Single replacements in a nanobody directed at a bacterial pilus formation domain

The modelled binder covered a patch of β-strands and adjoining loops, bearing a mixture of charged, polar and nonpolar side chains, on a bacterial pilus formation protein N-terminal domain-containing protein. All structures and binding effects described here were predicted by computation, and none was measured.

Target sequence: MNFLLMLGLILSPVGLSKSAKTYLMDEKTMALVRVGTGHSTVLSFPSKPQKVVLGNKGLFGVEYIENDLAITSLKGSSRSNLFVYLEKERFGFDLVGEAGSGDEIIFVKRKVGPHEAKH

Starting nanobody (VHH) sequence: QVQLVESGGGLVQAGGSLRLSCTASGYGASLAPMAWYRQAPGKERELVAAIFRRGLTKYADSVKGRFTISRDNTKNTVSLQMDSLKPEDTAVYYCNASRIDEDTGLPKDFWGQGTQVTVSS

The two are predicted to dock like this:
Amino acid sequence: MNFLLMLGLILSPVGLSKSAKTYLMDEKTMALVRVGTGHSTVLSFPSKPQKVVLGNKGLFGVEYIENDLAITSLKGSSRSNLFVYLEKERFGFDLVGEAGSGDEIIFVKRKVGPHEAKH
Amino acid sequence: QVQLVESGGGLVQAGGSLRLSCTASGYGASLAPMAWYRQAPGKERELVAAIFRRGLTKYADSVKGRFTISRDNTKNTVSLQMDSLKPEDTAVYYCNASRIDEDTGLPKDFWGQGTQVTVSS
Repeated sequence: MNFLLMLGLILSPVGLSKSAKTYLMDEKTMALVRVGTGHSTVLSFPSKPQKVVLGNKGLFGVEYIENDLAITSLKGSSRSNLFVYLEKERFGFDLVGEAGSGDEIIFVKRKVGPHEAKH
Repeated sequence: QVQLVESGGGLVQAGGSLRLSCTASGYGASLAPMAWYRQAPGKERELVAAIFRRGLTKYADSVKGRFTISRDNTKNTVSLQMDSLKPEDTAVYYCNASRIDEDTGLPKDFWGQGTQVTVSS
């Protein structure tokens, strides 16, 4: 009946891991985000963004829904910084617009103290 | 600045379907991602489904596989097809458009007046 179908379902998580990653960040971290021309990259934050500061508004578009910030590259071969302020912290990013698909979704998590870093 | 007009709510039996519609107008409406939120009495408003300008979607876990959000960019209309409705889906549903203010970098949300969805056992 279905042992091969269960193996197919097991393979589905591999596809998801190729398109998602997690960044452990604090306020001193500047993380690289690659955005494909004609594509969007989602940054998923631990809480809703309170303010978004984009270095070059002509090169990238930014929109949000809840904790997710979608970044679109408007021109190929482009660079900008991006700062996202949450209620109590700021995260910094280096945006690179390029050919290809770029990053798809990045989960942003707070870097924790040494006691919790082992998780 | 952005105006939202909702339609399609009503009373339906459990297992039934409804389709909500929302049309956005005004300055900047075509540049905004759109979403449906819901609020039951005594509860906080929660995201149900959302769609970015370029079609990427997001769903609450409780509605995945039952609800489908879609967007017609030529009419700035977002729709929510709600299938296999449960009494727990009973709420006021709100259309939302969100954008980042170009001058300040601050998020701004625009809301419709809400439409009641009631799912009877």

Residues are numbered sequentially along each chain, not by an antibody scheme. Each variant was made from, and compared with, the best design up to that point, termed the template.

(1) With F52Y, the binder was predicted to bind the target less tightly. In CDR2, F52 lay against target E63, Y64, I65 and A70, and tyrosine kept these contacts except that with Y64. The added hydroxyl may have fitted poorly in this partly nonpolar site. The starting design remained the template.

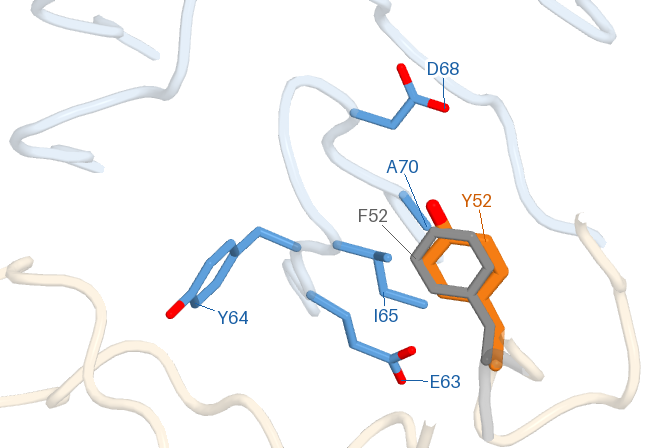
F52Y is shown with the old side chain in gray, the new one in orange, and target E63, Y64, I65, D68 and A70 in blue. In every panel, a dashed line is a polar contact in that particular model; the text counts only contacts that most of the models share.

(2) For P33A, computed binding to the target improved. This CDR1 proline had touched target E63 and I65, whereas alanine touched only I65. Binder R53 gained packing against target E63, while binder I100 lost contact with target V62 and E63. Removing the ring may have let the loops settle differently in this template, though the contacts gave no clear cause. The variant became the template.

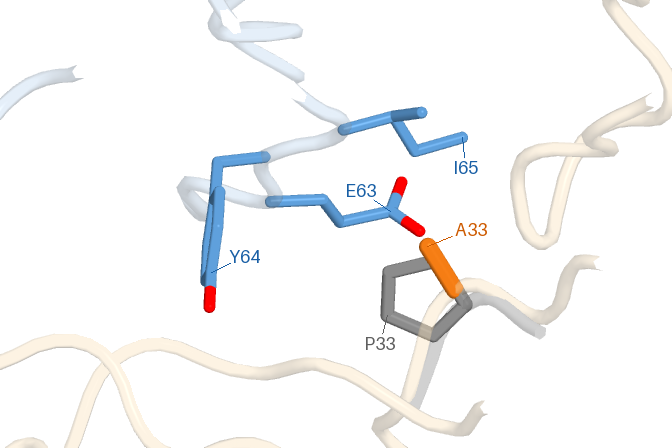
P33A is shown beside target E63, Y64 and I65.

(3) With E102S, the modelled association seemed to hold. This CDR3 residue hydrogen-bonded to target K57 through its backbone, which serine did equally. A new contact between binder R54 and target G38 brought no evident benefit, and the replacement was not kept.

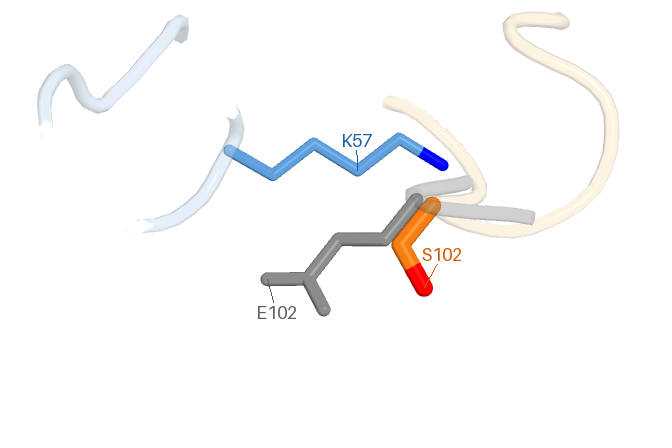
E102S is shown with target K57.

(4) R54Y, placed in the template, appeared inconsequential for predicted binding. Arginine and tyrosine at this CDR2 position both rested on target T72, suggesting that the contact did not need a positive charge. A hydrogen bond from binder S98 to the backbone of target Y64 disappeared without apparent cost. The template retained R54.

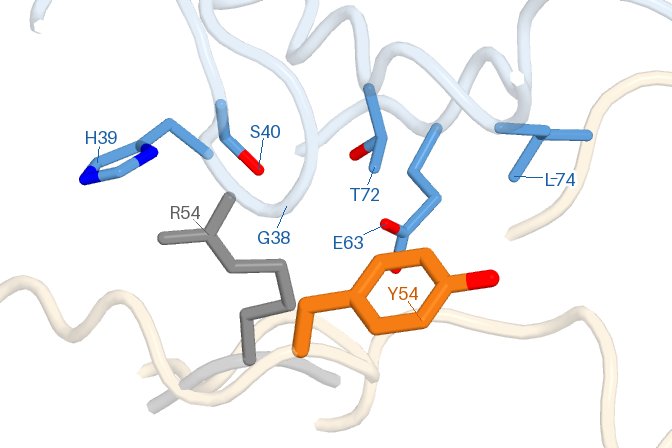
R54Y is shown among target G38, H39, S40, E63, T72 and L74.

(5) With K58H, the binder was expected to bind less tightly. K58 in CDR2 had formed a salt bridge with target D68, but the shorter, mostly neutral histidine made no persistent contact. The binder's S98 hydrogen bond was also lost, but since variant 4 tolerated that, the missing salt bridge was the likelier cause. K58 was retained.

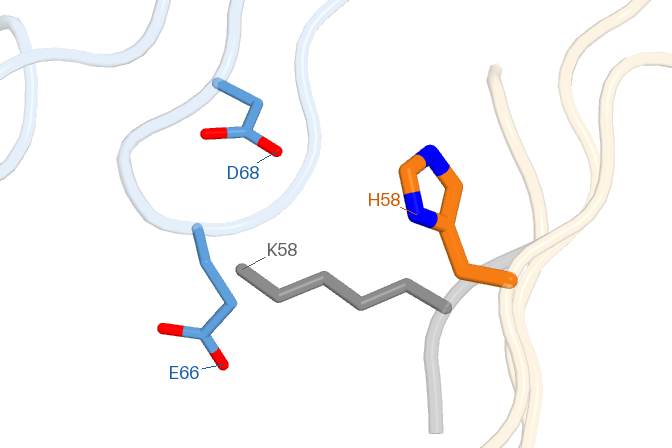
K58H is shown near target E66 and D68.

(6) In the case of A32Y, predicted binding became far worse. A32 in CDR1 had only grazed target E63, and the tyrosine variant could not be placed reliably on the target. A large ring may have crowded the loop or the interface, but there were no dependable contacts to confirm this. The variant was discarded.

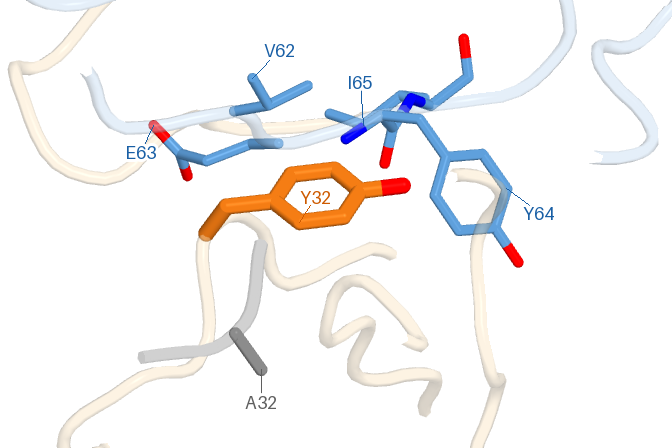
The A32Y variant is laid onto the template's pose, beside target V62, E63, Y64 and I65.

(7) With D109N, the computed association was essentially unchanged. D109 in CDR3 made a salt bridge with target K48 and a hydrogen bond to target Y64. Asparagine, similar in shape but neutral, kept only the hydrogen bond, implying that the negative charge was dispensable. The template kept D109.

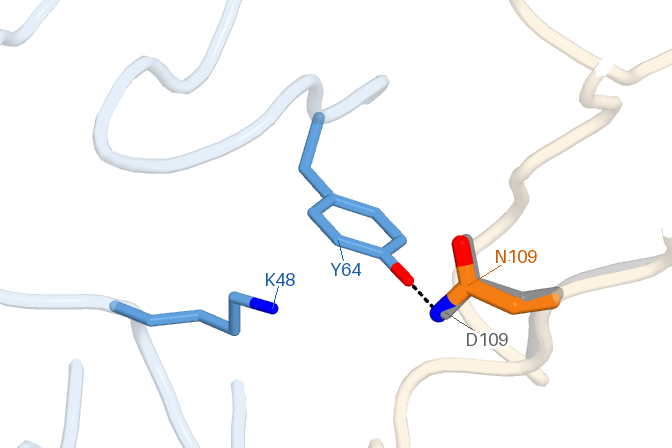
D109N is shown with target K48 and Y64.

(8) F52R was predicted to be strongly unfavorable to binding. The ring's contacts with target E63, Y64, I65 and A70 vanished, and the binder adopted a different pose in which arginine merely brushed target E27 and K28. A flexible, charged side chain probably could not stand in for the flat nonpolar ring, despite the acidic residue nearby. F52 was retained.

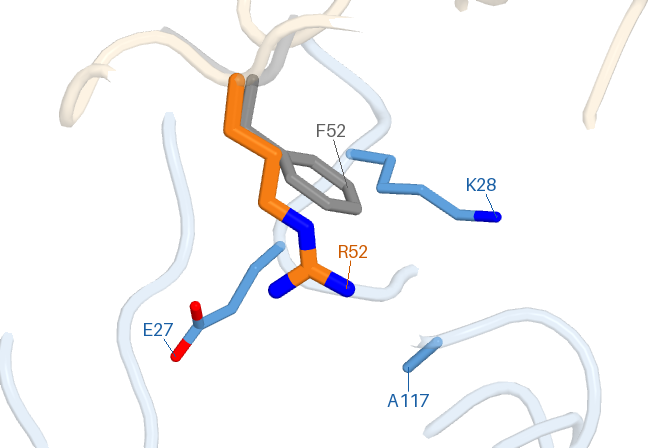
F52R is shown with the old binder laid onto the new pose, near target E27, K28 and A117.

(9) With P107A, the modelled binder appeared to bind more tightly. Alanine preserved this CDR3 position's packing against target Q50 and Y64 and added a backbone-to-backbone hydrogen bond with Q50. Proline lacks an amide hydrogen, so restoring that donor plausibly explained the gain, which came despite loss of the bond from binder S98 to the target Y64 backbone. P33A/P107A became the template.

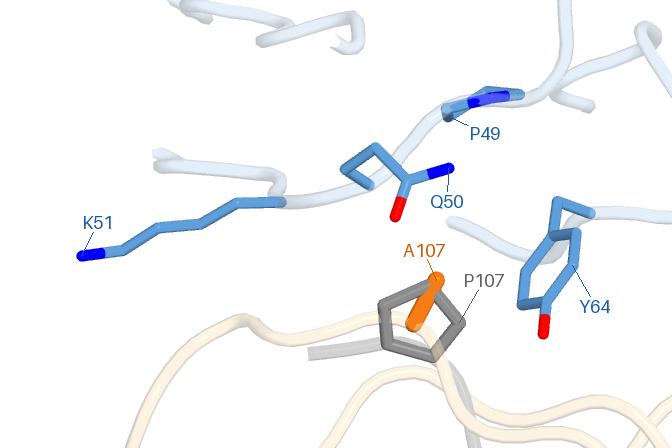
P107A is shown alongside target P49, Q50, K51 and Y64.

(10) For A32G, predicted binding improved. Alanine had no lasting target contact in this template, while glycine lightly touched target E63, and the neighboring binder residue A33 gained a backbone hydrogen bond to E63. The small size and flexibility of glycine may have allowed CDR1 to approach more closely. A32G/P33A/P107A became the template.

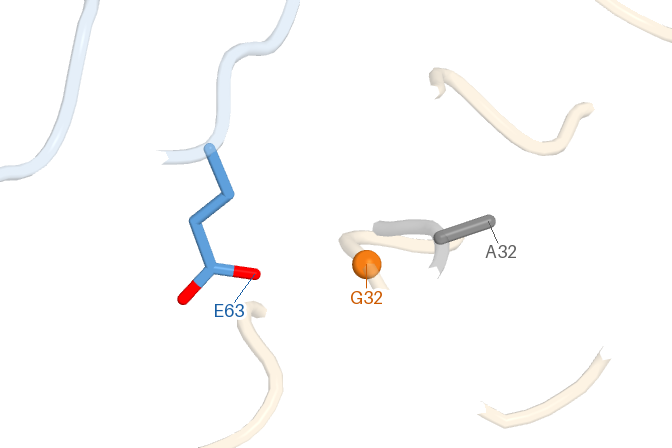
A32G is shown with target E63.

(11) With A50F, the modelled association deteriorated sharply. Both residues at this CDR2 position contacted target I65, but with phenylalanine the binder shifted and its K58 lost the salt bridge to target D68. The site apparently had room for a methyl group but not for a ring, however hydrophobic. A50 was retained.

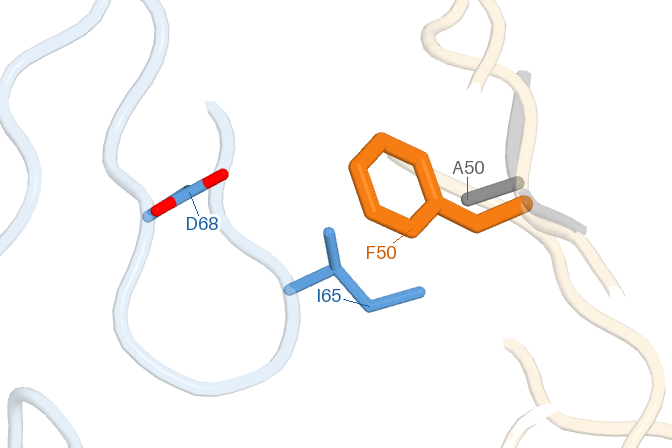
A50F is shown beside target I65 and D68.

(12) E102S, placed in the updated template, seemed unfavorable to computed binding. The backbone hydrogen bond to target K57 persisted, so the contacts did not explain the decline. The same replacement had been neutral in variant 3, suggesting that its effect depended on the surrounding sequence. E102 was kept.

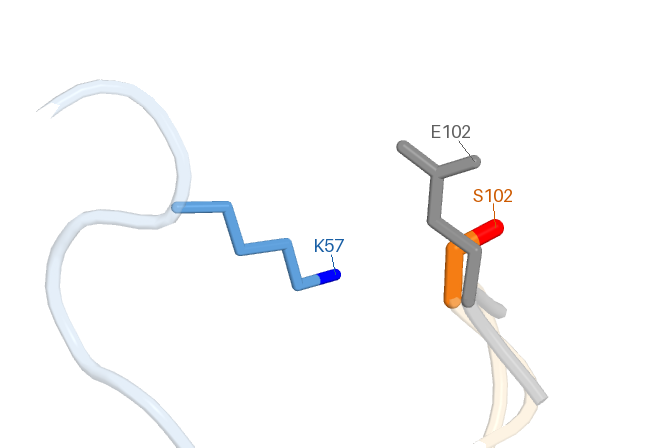
E102S is shown next to target K57.

(13) With A107V, the binder was predicted to bind less tightly. Valine kept the backbone hydrogen bond with target Q50 and the packing against Q50 and Y64, and also reached target P49. The added contact did not help, perhaps because a β-branched side chain sat awkwardly where the backbones met. Alanine remained in the template.

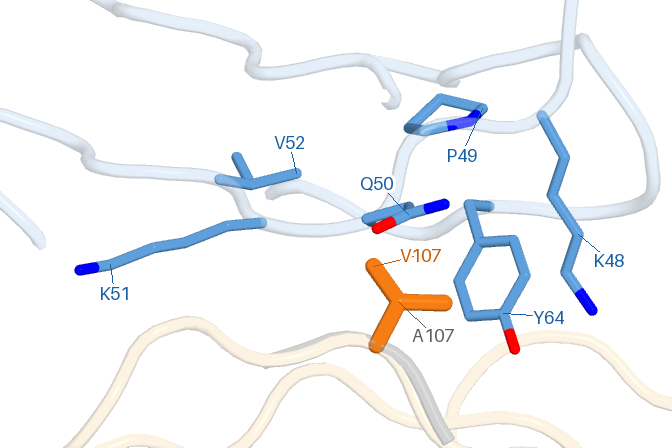
A107V is shown among target K48, P49, Q50, K51, V52 and Y64.

(14) For the reversion A33P, computed binding stayed about where it was. Proline kept the contact with target I65 and exchanged the backbone hydrogen bond to target E63 for packing against that residue. The advantage of alanine in variant 2 therefore seemed to depend on context, possibly because the adjacent G32 now helped the loop accommodate proline. The template kept A33.

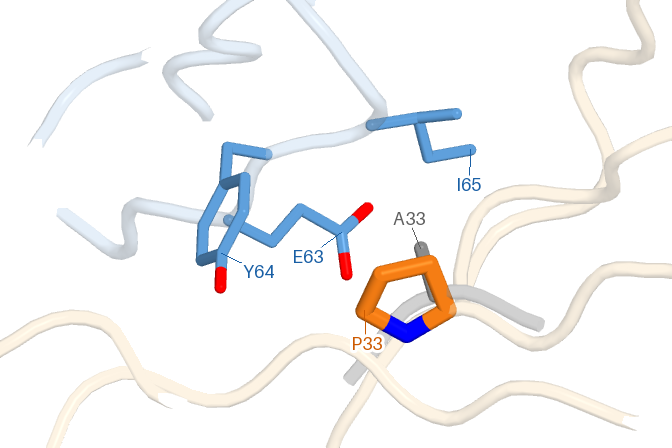
A33P is shown with target E63, Y64 and I65.

(15) With D109K, the predicted association weakened greatly. Lysine lost the salt bridge to target K48 and the packing against target Y64, and hydrogen-bonded only to the Y64 backbone. The binder shifted, so that its F52 left target E63 and Y64 and its R53 lost a backbone hydrogen bond to E63. New contacts of binder R54, L56 and I100 with target H39, V42 and G61, respectively, did not compensate. Because neutral asparagine had been tolerated, repulsion from target K48 or the greater length of lysine was the probable cause. The variant was discarded.

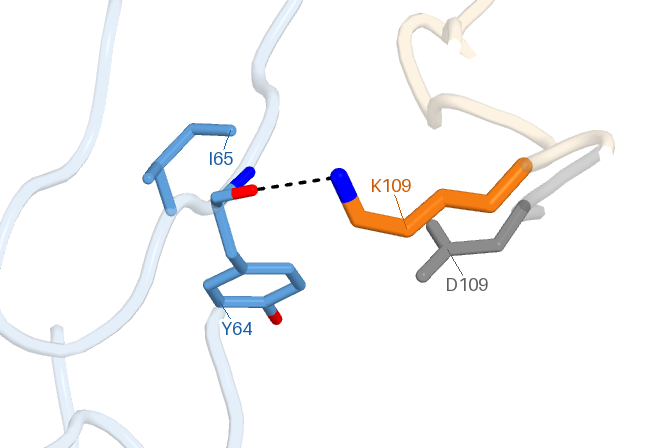
D109K is shown with the old binder laid onto the new pose, beside target Y64 and I65.

(16) The reversion A107P appeared unfavorable to modelled binding. Proline still lay against target Q50 and Y64, but the backbone hydrogen bond with Q50 was gone. This mirrored variant 9 and supported the inference that a free backbone amide mattered here. The template kept alanine.

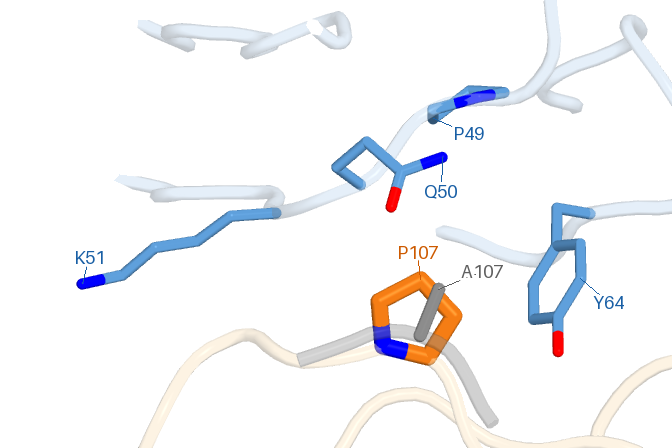
A107P is shown near target P49, Q50, K51 and Y64.

(17) With K58A, the binder was expected to bind far less tightly. Alanine had neither the reach nor the charge to pair with target D68, and no trustworthy binding orientation emerged. Together with variant 5, this suggested that the salt bridge helped to anchor the nanobody. K58 was retained.

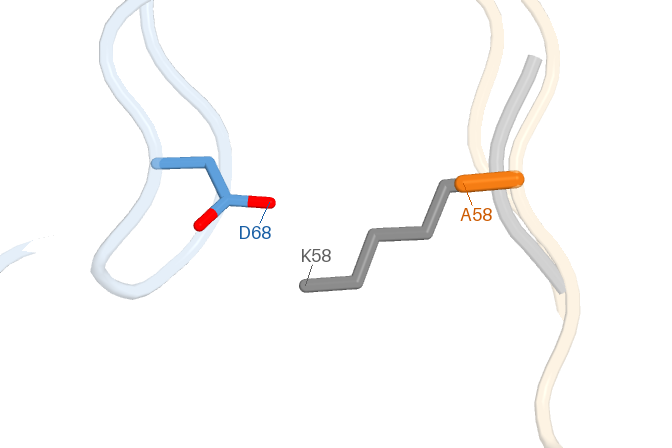
The K58A variant is laid onto the template's pose, with target D68.

(18) In the case of F52I, computed binding became much worse. Where phenylalanine had packed against target E63, Y64, I65 and A70, isoleucine only skimmed target S40, V42, I65 and A70. Binder Y37 and R54 lost their packing against target E66 and T72, respectively, and binder R53 lost its backbone bond to target E63, although binder L56 gained contact with target V42. Hydrophobicity without the ring's shape seemed insufficient. F52 was retained.

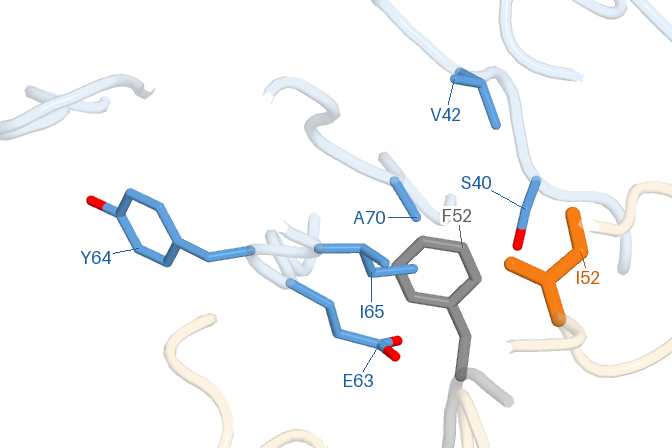
F52I is shown among target S40, V42, E63, Y64, I65 and A70.

(19) With A33S, the predicted association seemed to hold. Serine kept the backbone hydrogen bond to target E63 and the contact with target I65, and added a hydrogen bond to the target Y64 backbone. That bond may only have repaid the cost of removing water from the hydroxyl. The replacement was not kept.

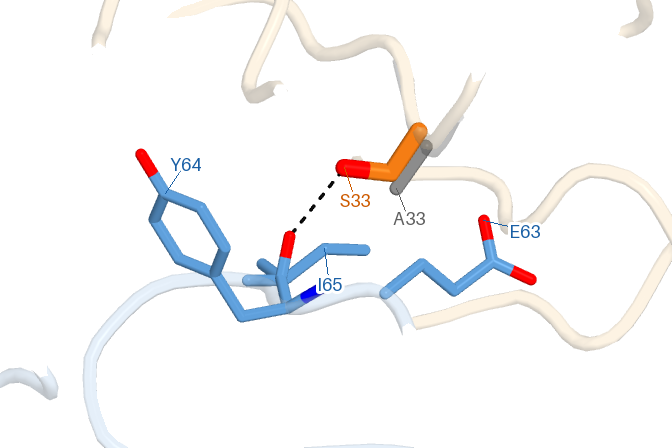
A33S is shown beside target E63, Y64 and I65.

The best design overall was A32G/P33A/P107A. Its predicted binding was far better than that of the starting nanobody, and its interface was modelled with moderate confidence.

Final sequence: QVQLVESGGGLVQAGGSLRLSCTASGYGASLGAMAWYRQAPGKERELVAAIFRRGLTKYADSVKGRFTISRDNTKNTVSLQMDSLKPEDTAVYYCNASRIDEDTGLAKDFWGQGTQVTVSS

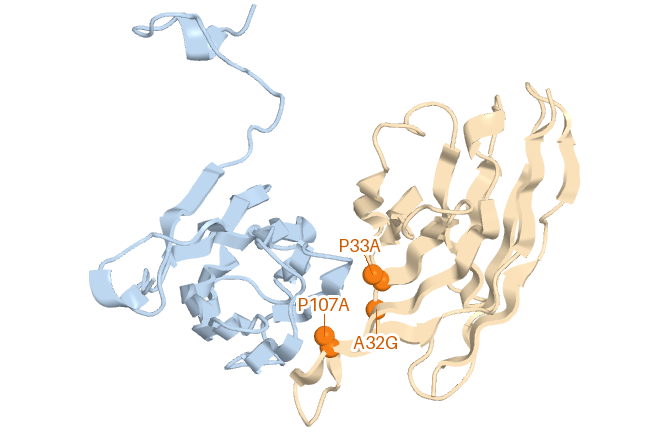
The whole final complex is shown with the target in pale blue, the binder in pale orange and the A32G/P33A/P107A replacements as orange spheres.

Taken together, the predictions favored a binder that covered the target from E63 to A70 while its CDR3 backbone paired with target Q50 and V52. The binder side chains that most clearly carried the interface were F52, a plain aromatic ring over target E63, Y64, I65 and A70, and K58, a long cation paired with target D68. Binder Y37 and L47 against target E66, and binder I100 against target V52, V62 and Y64, also formed part of the interface but were never varied.

Elsewhere in the binder, the predictions favored small residues: glycine at 32, alanine at 50 against target I65, and alanine at 107, with its amide free to bond to target Q50. Position 33 accepted alanine, serine or proline once G32 and A107 were present. In an earlier template, position 54 accepted tyrosine and position 109 accepted asparagine, while serine at 102 was neutral at best. The changes to avoid were aromatic bulk at 32 or 50, tyrosine, isoleucine or arginine at 52, loss of the lysine at 58, proline or valine at 107, and lysine at 109, opposite target K48.